# Mutating a minibinder against ribosomal protein uL6

A methionine, with its flexible, sulfur-bearing side chain, sits on a strand at the site studied here. The target is large ribosomal subunit protein uL6, and its partner is a 65-residue helical minibinder.

Target sequence: MSRVAKSSITIPTSVEVIITGNLMSVKGRLGQLNMSIHPCVAIMNTNSKLSFDIITIEKKEQRKAWAQAGTARANTANLIQGVTEGWKKKLTLIGVGYRAKVMGKILDLTLGFSHPINYKFPEGIIVETPSQTEIIIKGMDKQKVGQVASEIRSYRPPEPYKGKGVRYIDEQVIHKETKKK

Starting binder: SAELYRRAMEVYLELPPSVRERVRRFFERLARELREEGATEEQWDRFLIDFRQMMRNVVEWARNQ

Modelled complex:
């Protein structure tokens, strides 16, 4: 079995992939995303399977071309998940009086500062607060979802003593051992 | 169909000589997989159309270098 066989992606029945020139368009239940295909990468949609190969004029360029093909495959997989299931990150607030509330297109955060923090989330991102201490960030674009989560967390990252702050739901916080008063 | 195969071959011959062998191997790999999966005539014809278009894009890219 050649290494090319392990590079294919099976397209779910709910997803439509159309390749026009150097543009891949991926459409699913949640919407449509596009990506540009690097000129050294060949992508074929055959019988609901996406296959990847390289197009290179010079033999010395083959290693870089295969790296580009790997990137294209990874990005394609992310697009398919983005338009079918979507991407999400969940944050939790640890600390007395810390709370989050969505107000239109703004996330209002109370994080123990002398003033509230208002975060405006970008287009294509949906933010929900299932409780005062939980934030869910959703979107089709994996990188955008991750960036928004990181920005919100950065307002008050978990501190090493009691873990107070904004953290990812599955984040392990490194604690320092401290003496009691 | 034979006509769709002939049209794909016309574009194949327009490819720069340096990329023909790799493109041919890609075609043969996908064709073999289609054969093993029991592709219908409609699926085979779609493959020929799409592969021809992919090669056309390569030809156009190479001409603009």
């Amino acid at each position: 079995m050649s290494r090319v066989a392990k590079s294919s992606i099976t397209i779910p029945t709910s997803v439509e992939v159309i390749i026009t020139g150097n543009l891949m368009s991926v459409k699913g239940r949640l919407g449509q995303l596009n990506m540009s295909i690097h000129p050294c990468v060949a992508i074929m949609n055959t019988n609901s399977k996406l296959s990847f190969d390289i197009i290179t004029i010079e033999k010395k360029e083959q290693r870089k071309a295969w790296a580009q093909a790997g990137t294209a495959r990874a990005n394609t997989a992310n697009l398919i998940q983005g338009v079918t299931e979507g991407w999400k990150k969940k944050l939790t607030l640890i600390g007395v009086g810390y709370r989050a509330k969505v107000m239109g297109k703004i996330l209002d955060l109370t994080l123990g500062f002398s003033h509230p923090i208002n975060y405006k989330f970008p287009e294509g991102i949906i933010v929900e607060t299932p409780s005062q201490t939980e934030i869910i960030i959703k979107g089709m674009d994996k990188q955008k979802v991750g960036q928004v989560a990181s920005e919100i967390r950065s307002y008050r990252p978990p501190e090493p003593y009691k873990g107070k702050g904004v953290r990812y739901i599955d984040e392990q916080v490194i604690h320092k051992e401290t003496k009691k008063k | 169909s034979a006509e769709l195969y002939r049209r794909a071959m016309e574009v194949y011959l327009e490819l720069p000589p340096s990329v023909r062998e790799r493109v041919r191997r890609f075609f043969e790999r996908l064709a073999r997989e289609l054969r093993e999966e029991g592709a219908t005539e409609e699926q085979w014809d779609r493959f020929l159309i799409d592969f021809r278009q992919m090669m056309r894009n390569v030809v156009e890219w190479a001409r603009n270098q």

Every structure here is computed, and every statement about binding is inferred from those structures rather than measured. Mutations are always in the binder, and each variant is compared with the parent, the best design so far.

## 1. Gln43→Glu and Met54→Phe

The starting binder has no reliable docking position, so its Gln43 and Met54, both on helix 3, have no assignable contacts. What happens when they become glutamate and phenylalanine?

Result: The pair is predicted to stabilize the complex and is carried forward. Glu43 lies against target Asn47 and forms a backbone hydrogen bond with it, while Phe54 rests on target Ala42 and Met44. The ring plausibly suits this nonpolar patch, but neither mutation can be credited alone.

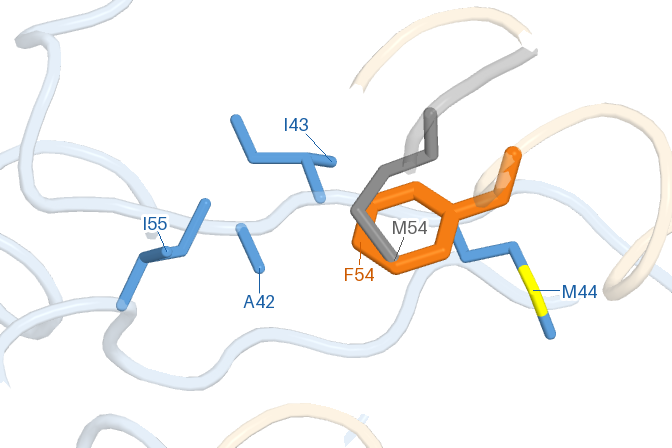
Met54→Phe, with the old side chain gray, the new one orange, and target Ala42, Ile43, Met44 and Ile55 blue. Here and below, any dashes link polar atoms that lie close in one sampled model; some don't hold up in repeat predictions, and the text doesn't count them.

## 2. Phe47→Lys

Binder Phe47, on helix 3, leans against target Met44. How does lysine fare there?

Result: Binding is predicted to weaken sharply, and the binder can no longer be placed reliably. A charged side chain is probably a poor cover for methionine.

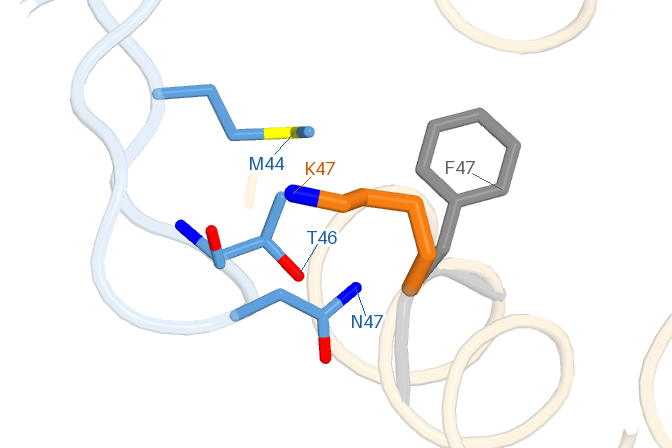
Phe47→Lys, overlaid on the parent's pose, near target Met44, Thr46 and Asn47.

## 3. Phe26→Ala

From helix 2, Phe26 spans target Ala42, Met44, Ser51 and Asp53. What does alanine do here?

Result: This variant comes out far behind in the prediction, with no dependable binding mode. A methyl group presumably cannot bridge the two strands as the ring does.

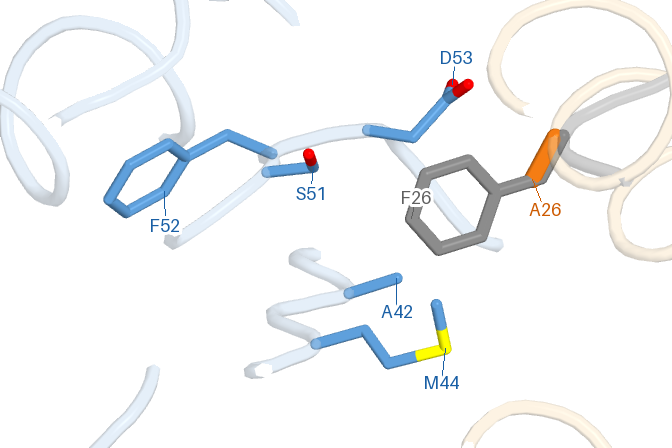
Phe26→Ala, overlaid on the parent's pose, near target Ala42, Met44, Ser51 and Asp53.

## 4. Gln53→Gly

Gln53, on helix 3, makes no lasting contact with the target. What is the effect of glycine?

Result: Predicted binding is essentially unchanged, and the parent stays. Gly53 also lacks a steady partner, suggesting that this side chain matters little to the interface.

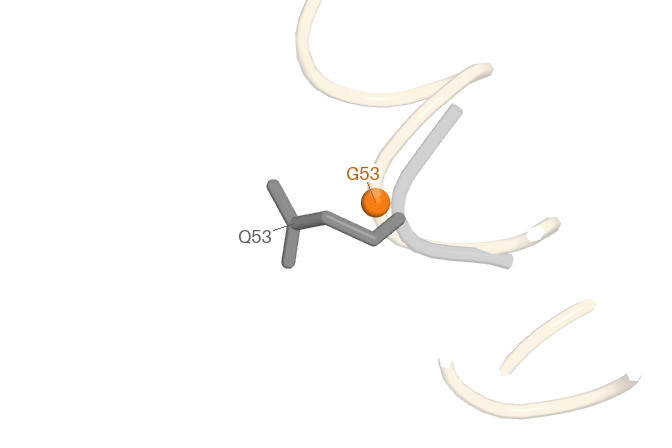
Gln53→Gly, with no target residue near enough to draw.

## 5. Arg46→Tyr and Asp50→His

On helix 3, Arg46 touches target Asn47, while Asp50 sits against target Thr46 and hydrogen-bonds to it. How do tyrosine and histidine compare?

Result: Together they are predicted to destabilize the complex greatly, leaving its arrangement uncertain. Losing the hydrogen bond or crowding in two rings could be responsible, but the effects cannot be separated.

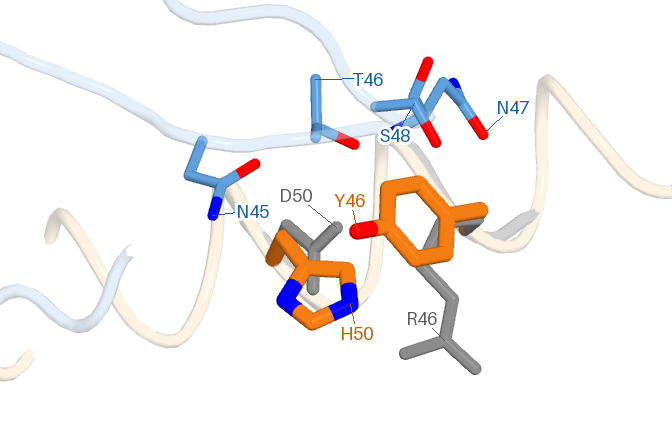
Arg46→Tyr and Asp50→His, overlaid on the parent's pose, near target Thr46 and Asn47.

## 6. Phe26→Trp

Binder Phe26 covers target Ala42, Met44, Ser51 and Asp53. What follows from a larger ring?

Result: Tryptophan is predicted to weaken binding severely, and no convincing placement emerges. Since alanine also falls far behind, the site seems to favor phenylalanine's size and shape.

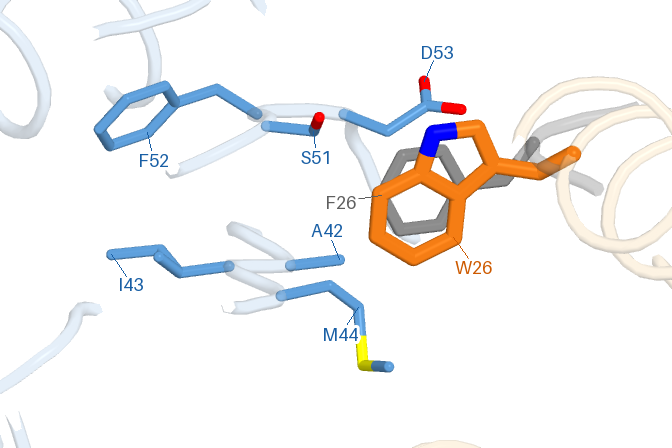
Phe26→Trp beside target Ala42, Met44, Ser51 and Asp53.

## 7. Ser18→Tyr

Ser18, on helix 2, only grazes Ile57 in a target loop. How does tyrosine behave there?

Result: The variant comes out behind in the prediction and lacks a reliable docking position. There may be too little room for a ring, though so faint a contact explains little.

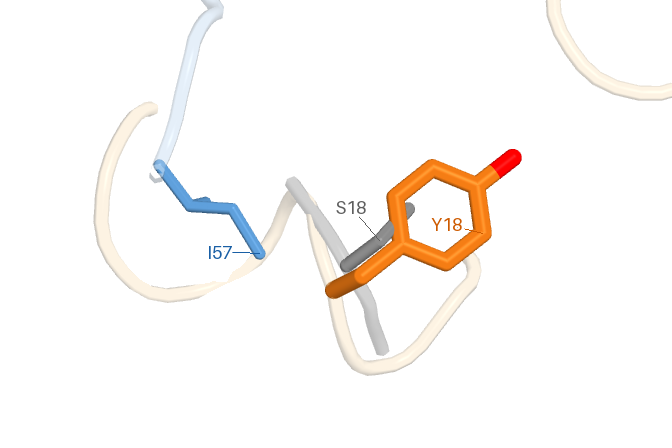
Ser18→Tyr, overlaid on the parent's pose, near target Ile57.

## 8. Phe54→Tyr

Binder Phe54 rests on target Ala42 and Met44. What does adding a hydroxyl do?

Result: The mutation is predicted to destabilize the complex, and the binder's position becomes uncertain. A likely cost is burying a polar group against nonpolar side chains.

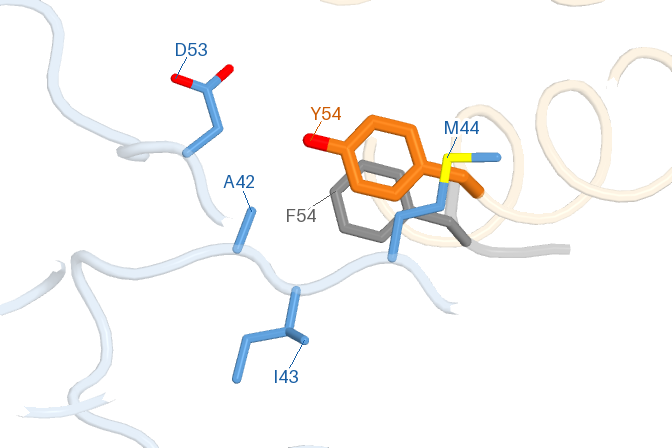
Phe54→Tyr beside target Ala42, Ile43, Met44 and Asp53.

## 9. Ala62→Phe

Ala62, near the end of helix 3, has no steady partner on the target. How does phenylalanine behave there?

Result: It is predicted to strengthen binding, and this variant becomes the parent. Phe62 meets target Ile57, while target Ile55 gains contact with binder Phe54 and loses it with binder Arg22. The ring probably extends the hydrophobic interface onto this loop.

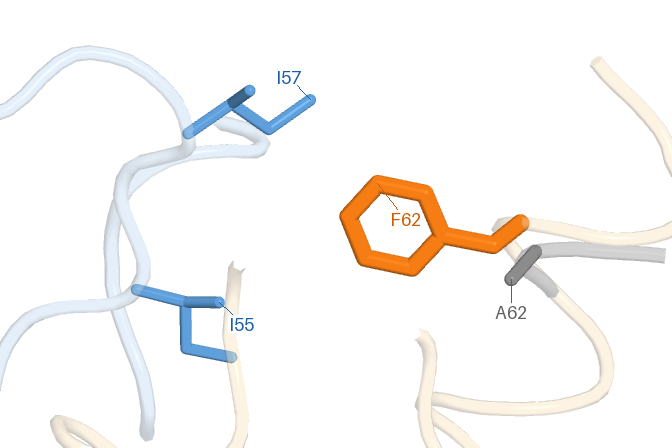
Ala62→Phe beside target Ile55 and Ile57.

## 10. Glu43→Asn and Phe54→Leu

Binder Glu43 touches target Asn47 and shares a backbone hydrogen bond with it, while Phe54 now covers target Ala42, Met44 and Ile55. What if they become asparagine and leucine?

Result: The prediction puts this variant far behind, with no trustworthy pose. Leucine may fill the nonpolar patch less fully, although Asn43 could also contribute.

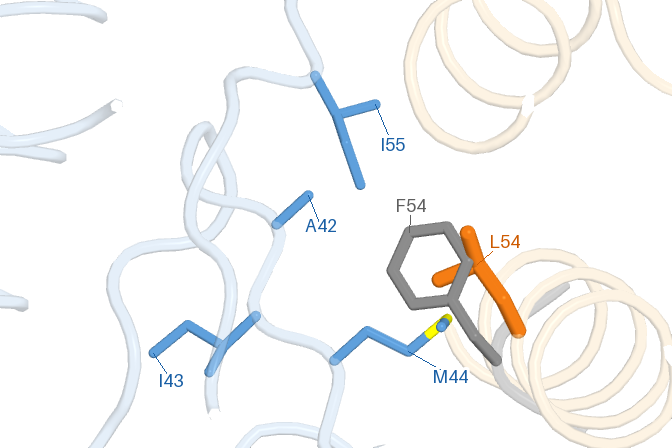
Phe54→Leu, overlaid on the parent's pose, near target Ala42, Met44 and Ile55.

## 11. Phe54→Tyr alongside Phe62

In the current parent, Phe54 reaches target Ile55 as well as Ala42 and Met44. How does tyrosine fare in this setting?

Result: Binding is predicted to weaken greatly, and again the binder has no reliable placement. The penalty exceeds that in variant 8, perhaps because a more enclosed ring leaves less room for a hydroxyl.

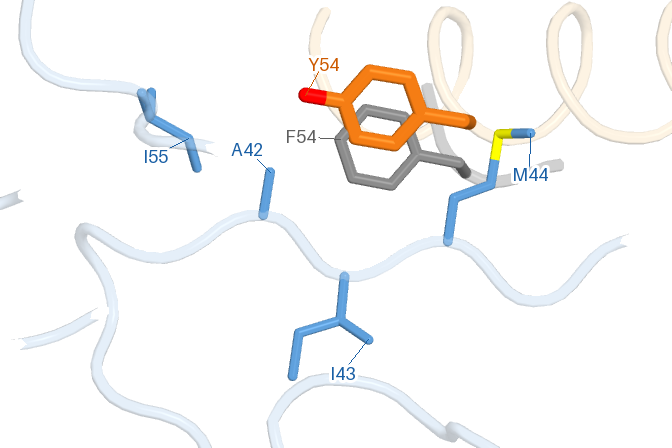
Phe54→Tyr beside target Ala42, Met44 and Ile55.

## 12. Phe62→Tyr

Binder Phe62 lies against target Ile57. What does a hydroxyl do on this ring?

Result: The variant comes out behind in the prediction. Tyr62 merely brushes target Ile55, and binder Phe54 loses its contact with that residue. Binder Arg22 picks up target Ile55 and Ile57, and binder Glu33 gains a salt bridge to target Lys49, but these apparently cannot replace the aromatic packing.

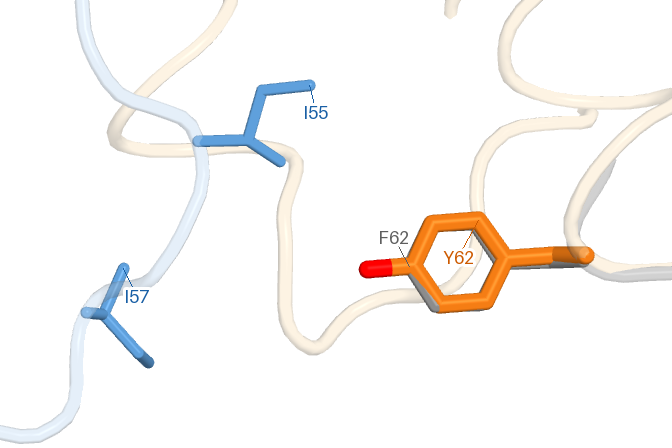
Phe62→Tyr beside target Ile55 and Ile57.

## 13. Arg22→Met

Arg22, on helix 2, forms a salt bridge with target Asp53 and touches target Ile54. How does uncharged methionine compare?

Result: The swap is predicted to destabilize the complex. Met22 settles against target Ile55, Thr56 and Gln62 instead, contacts that seem to be worth less than the charge pair.

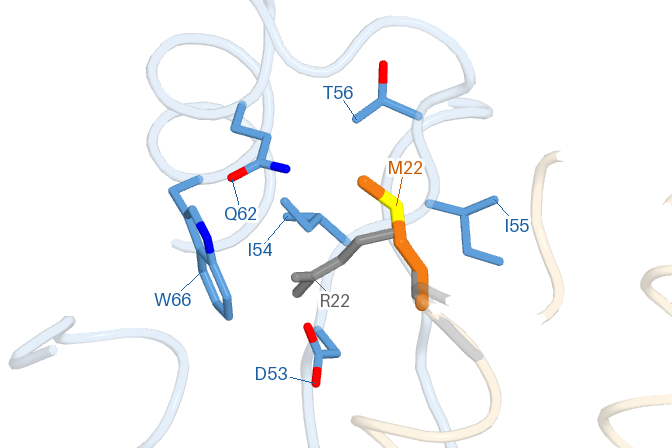
Arg22→Met beside target Asp53, Ile54, Ile55, Thr56 and Gln62.

## 14. Phe51→Ala

Phe51, on helix 3, is another ring in contact with target Met44. What happens with alanine?

Result: The mutation is predicted to weaken binding. Ala51 scarcely reaches Met44, which binder Phe27 now touches, and binder Phe54 loses target Ile55. The repacking probably compensates only in part for the missing ring.

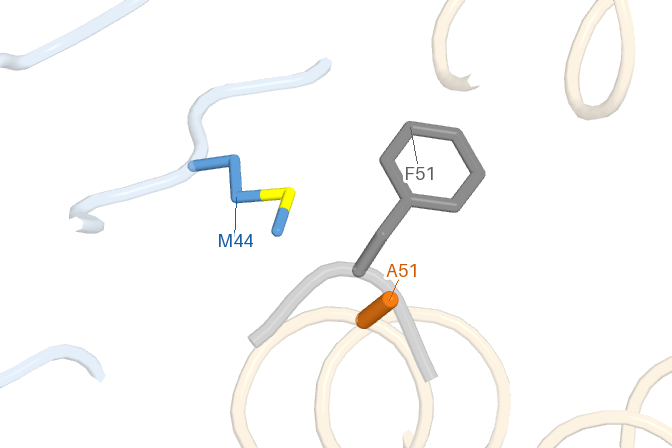
Phe51→Ala beside target Met44.

## 15. Phe54→Asp and Trp61→Tyr

On helix 3, Phe54 covers target Ala42, Met44 and Ile55, and Trp61 rests on target Pro39. What do aspartate and tyrosine do together?

Result: They are predicted to destabilize the complex severely, leaving no credible docking arrangement. A charge on the nonpolar patch is a likely cause, but the smaller ring at position 61 may share responsibility.

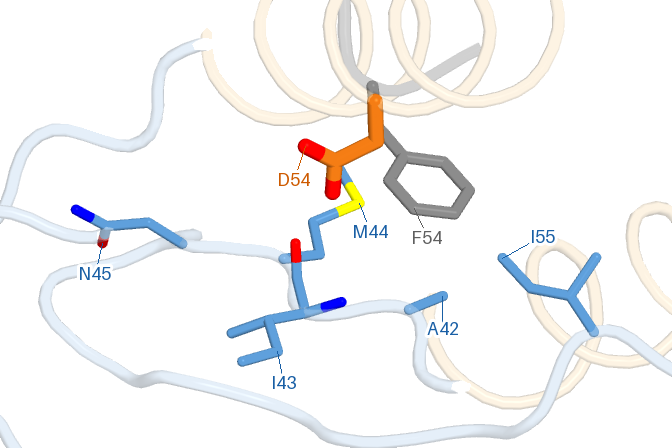
Phe54→Asp beside target Ala42, Met44 and Ile55.

## 16. Tyr5→Arg

Tyr5, on helix 1, makes no lasting contact with the target. What is the effect of arginine?

Result: This variant comes out far ahead in the prediction, and the mutation is kept. Arg5 has no steady target partner either, so the contacts do not explain the gain. An effect on the binder's own fold or charge is possible.

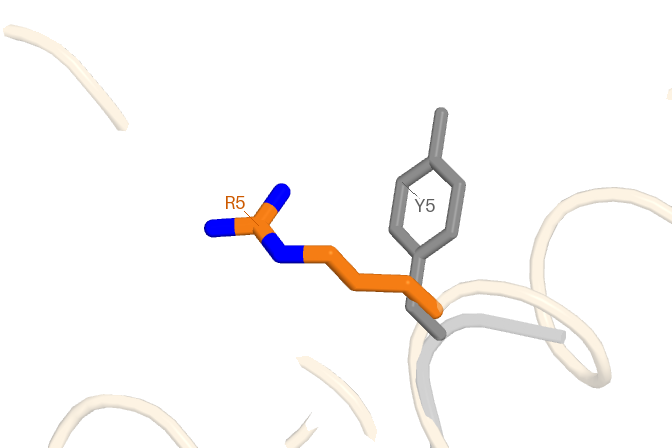
Tyr5→Arg, with no target residue near enough to draw.

## The final design and what the target wants

Variant 16 is the best overall, carrying Tyr5→Arg, Gln43→Glu, Met54→Phe and Ala62→Phe. It comes out far ahead of the start in the prediction, with a confidently modelled interface.

Final binder: SAELRRRAMEVYLELPPSVRERVRRFFERLARELREEGATEEEWDRFLIDFRQFMRNVVEWFRNQ

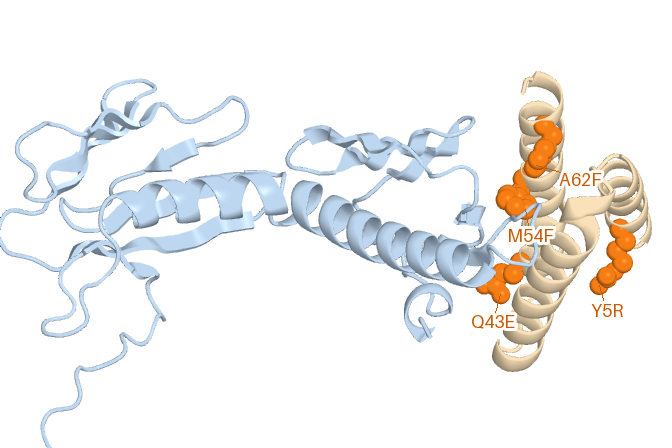
The final complex, with the target pale blue, the binder pale orange and side chains that differ from the start as orange spheres.

The predictions favor a cluster of phenylalanines around target Met44, supplied by binder positions 26, 47, 51 and 54. Binder Phe62 extends this nonpolar surface to target Ile57, and Arg5 is favored despite having no steady contact.

Polar contacts border the cluster. At binder position 22, an arginine paired with target Asp53 is preferred to methionine. The final model also has salt bridges from binder Arg29 to target Asp53 and from binder Glu37 to target Lys49, plus a hydrogen bond from binder Asp50 to target Thr46, though none of these is tested alone.

The predictions argue against shrinking Phe26 or Phe51, enlarging Phe26, putting charge into the cluster, adding a hydroxyl to Phe54 or Phe62, and placing tyrosine at position 18.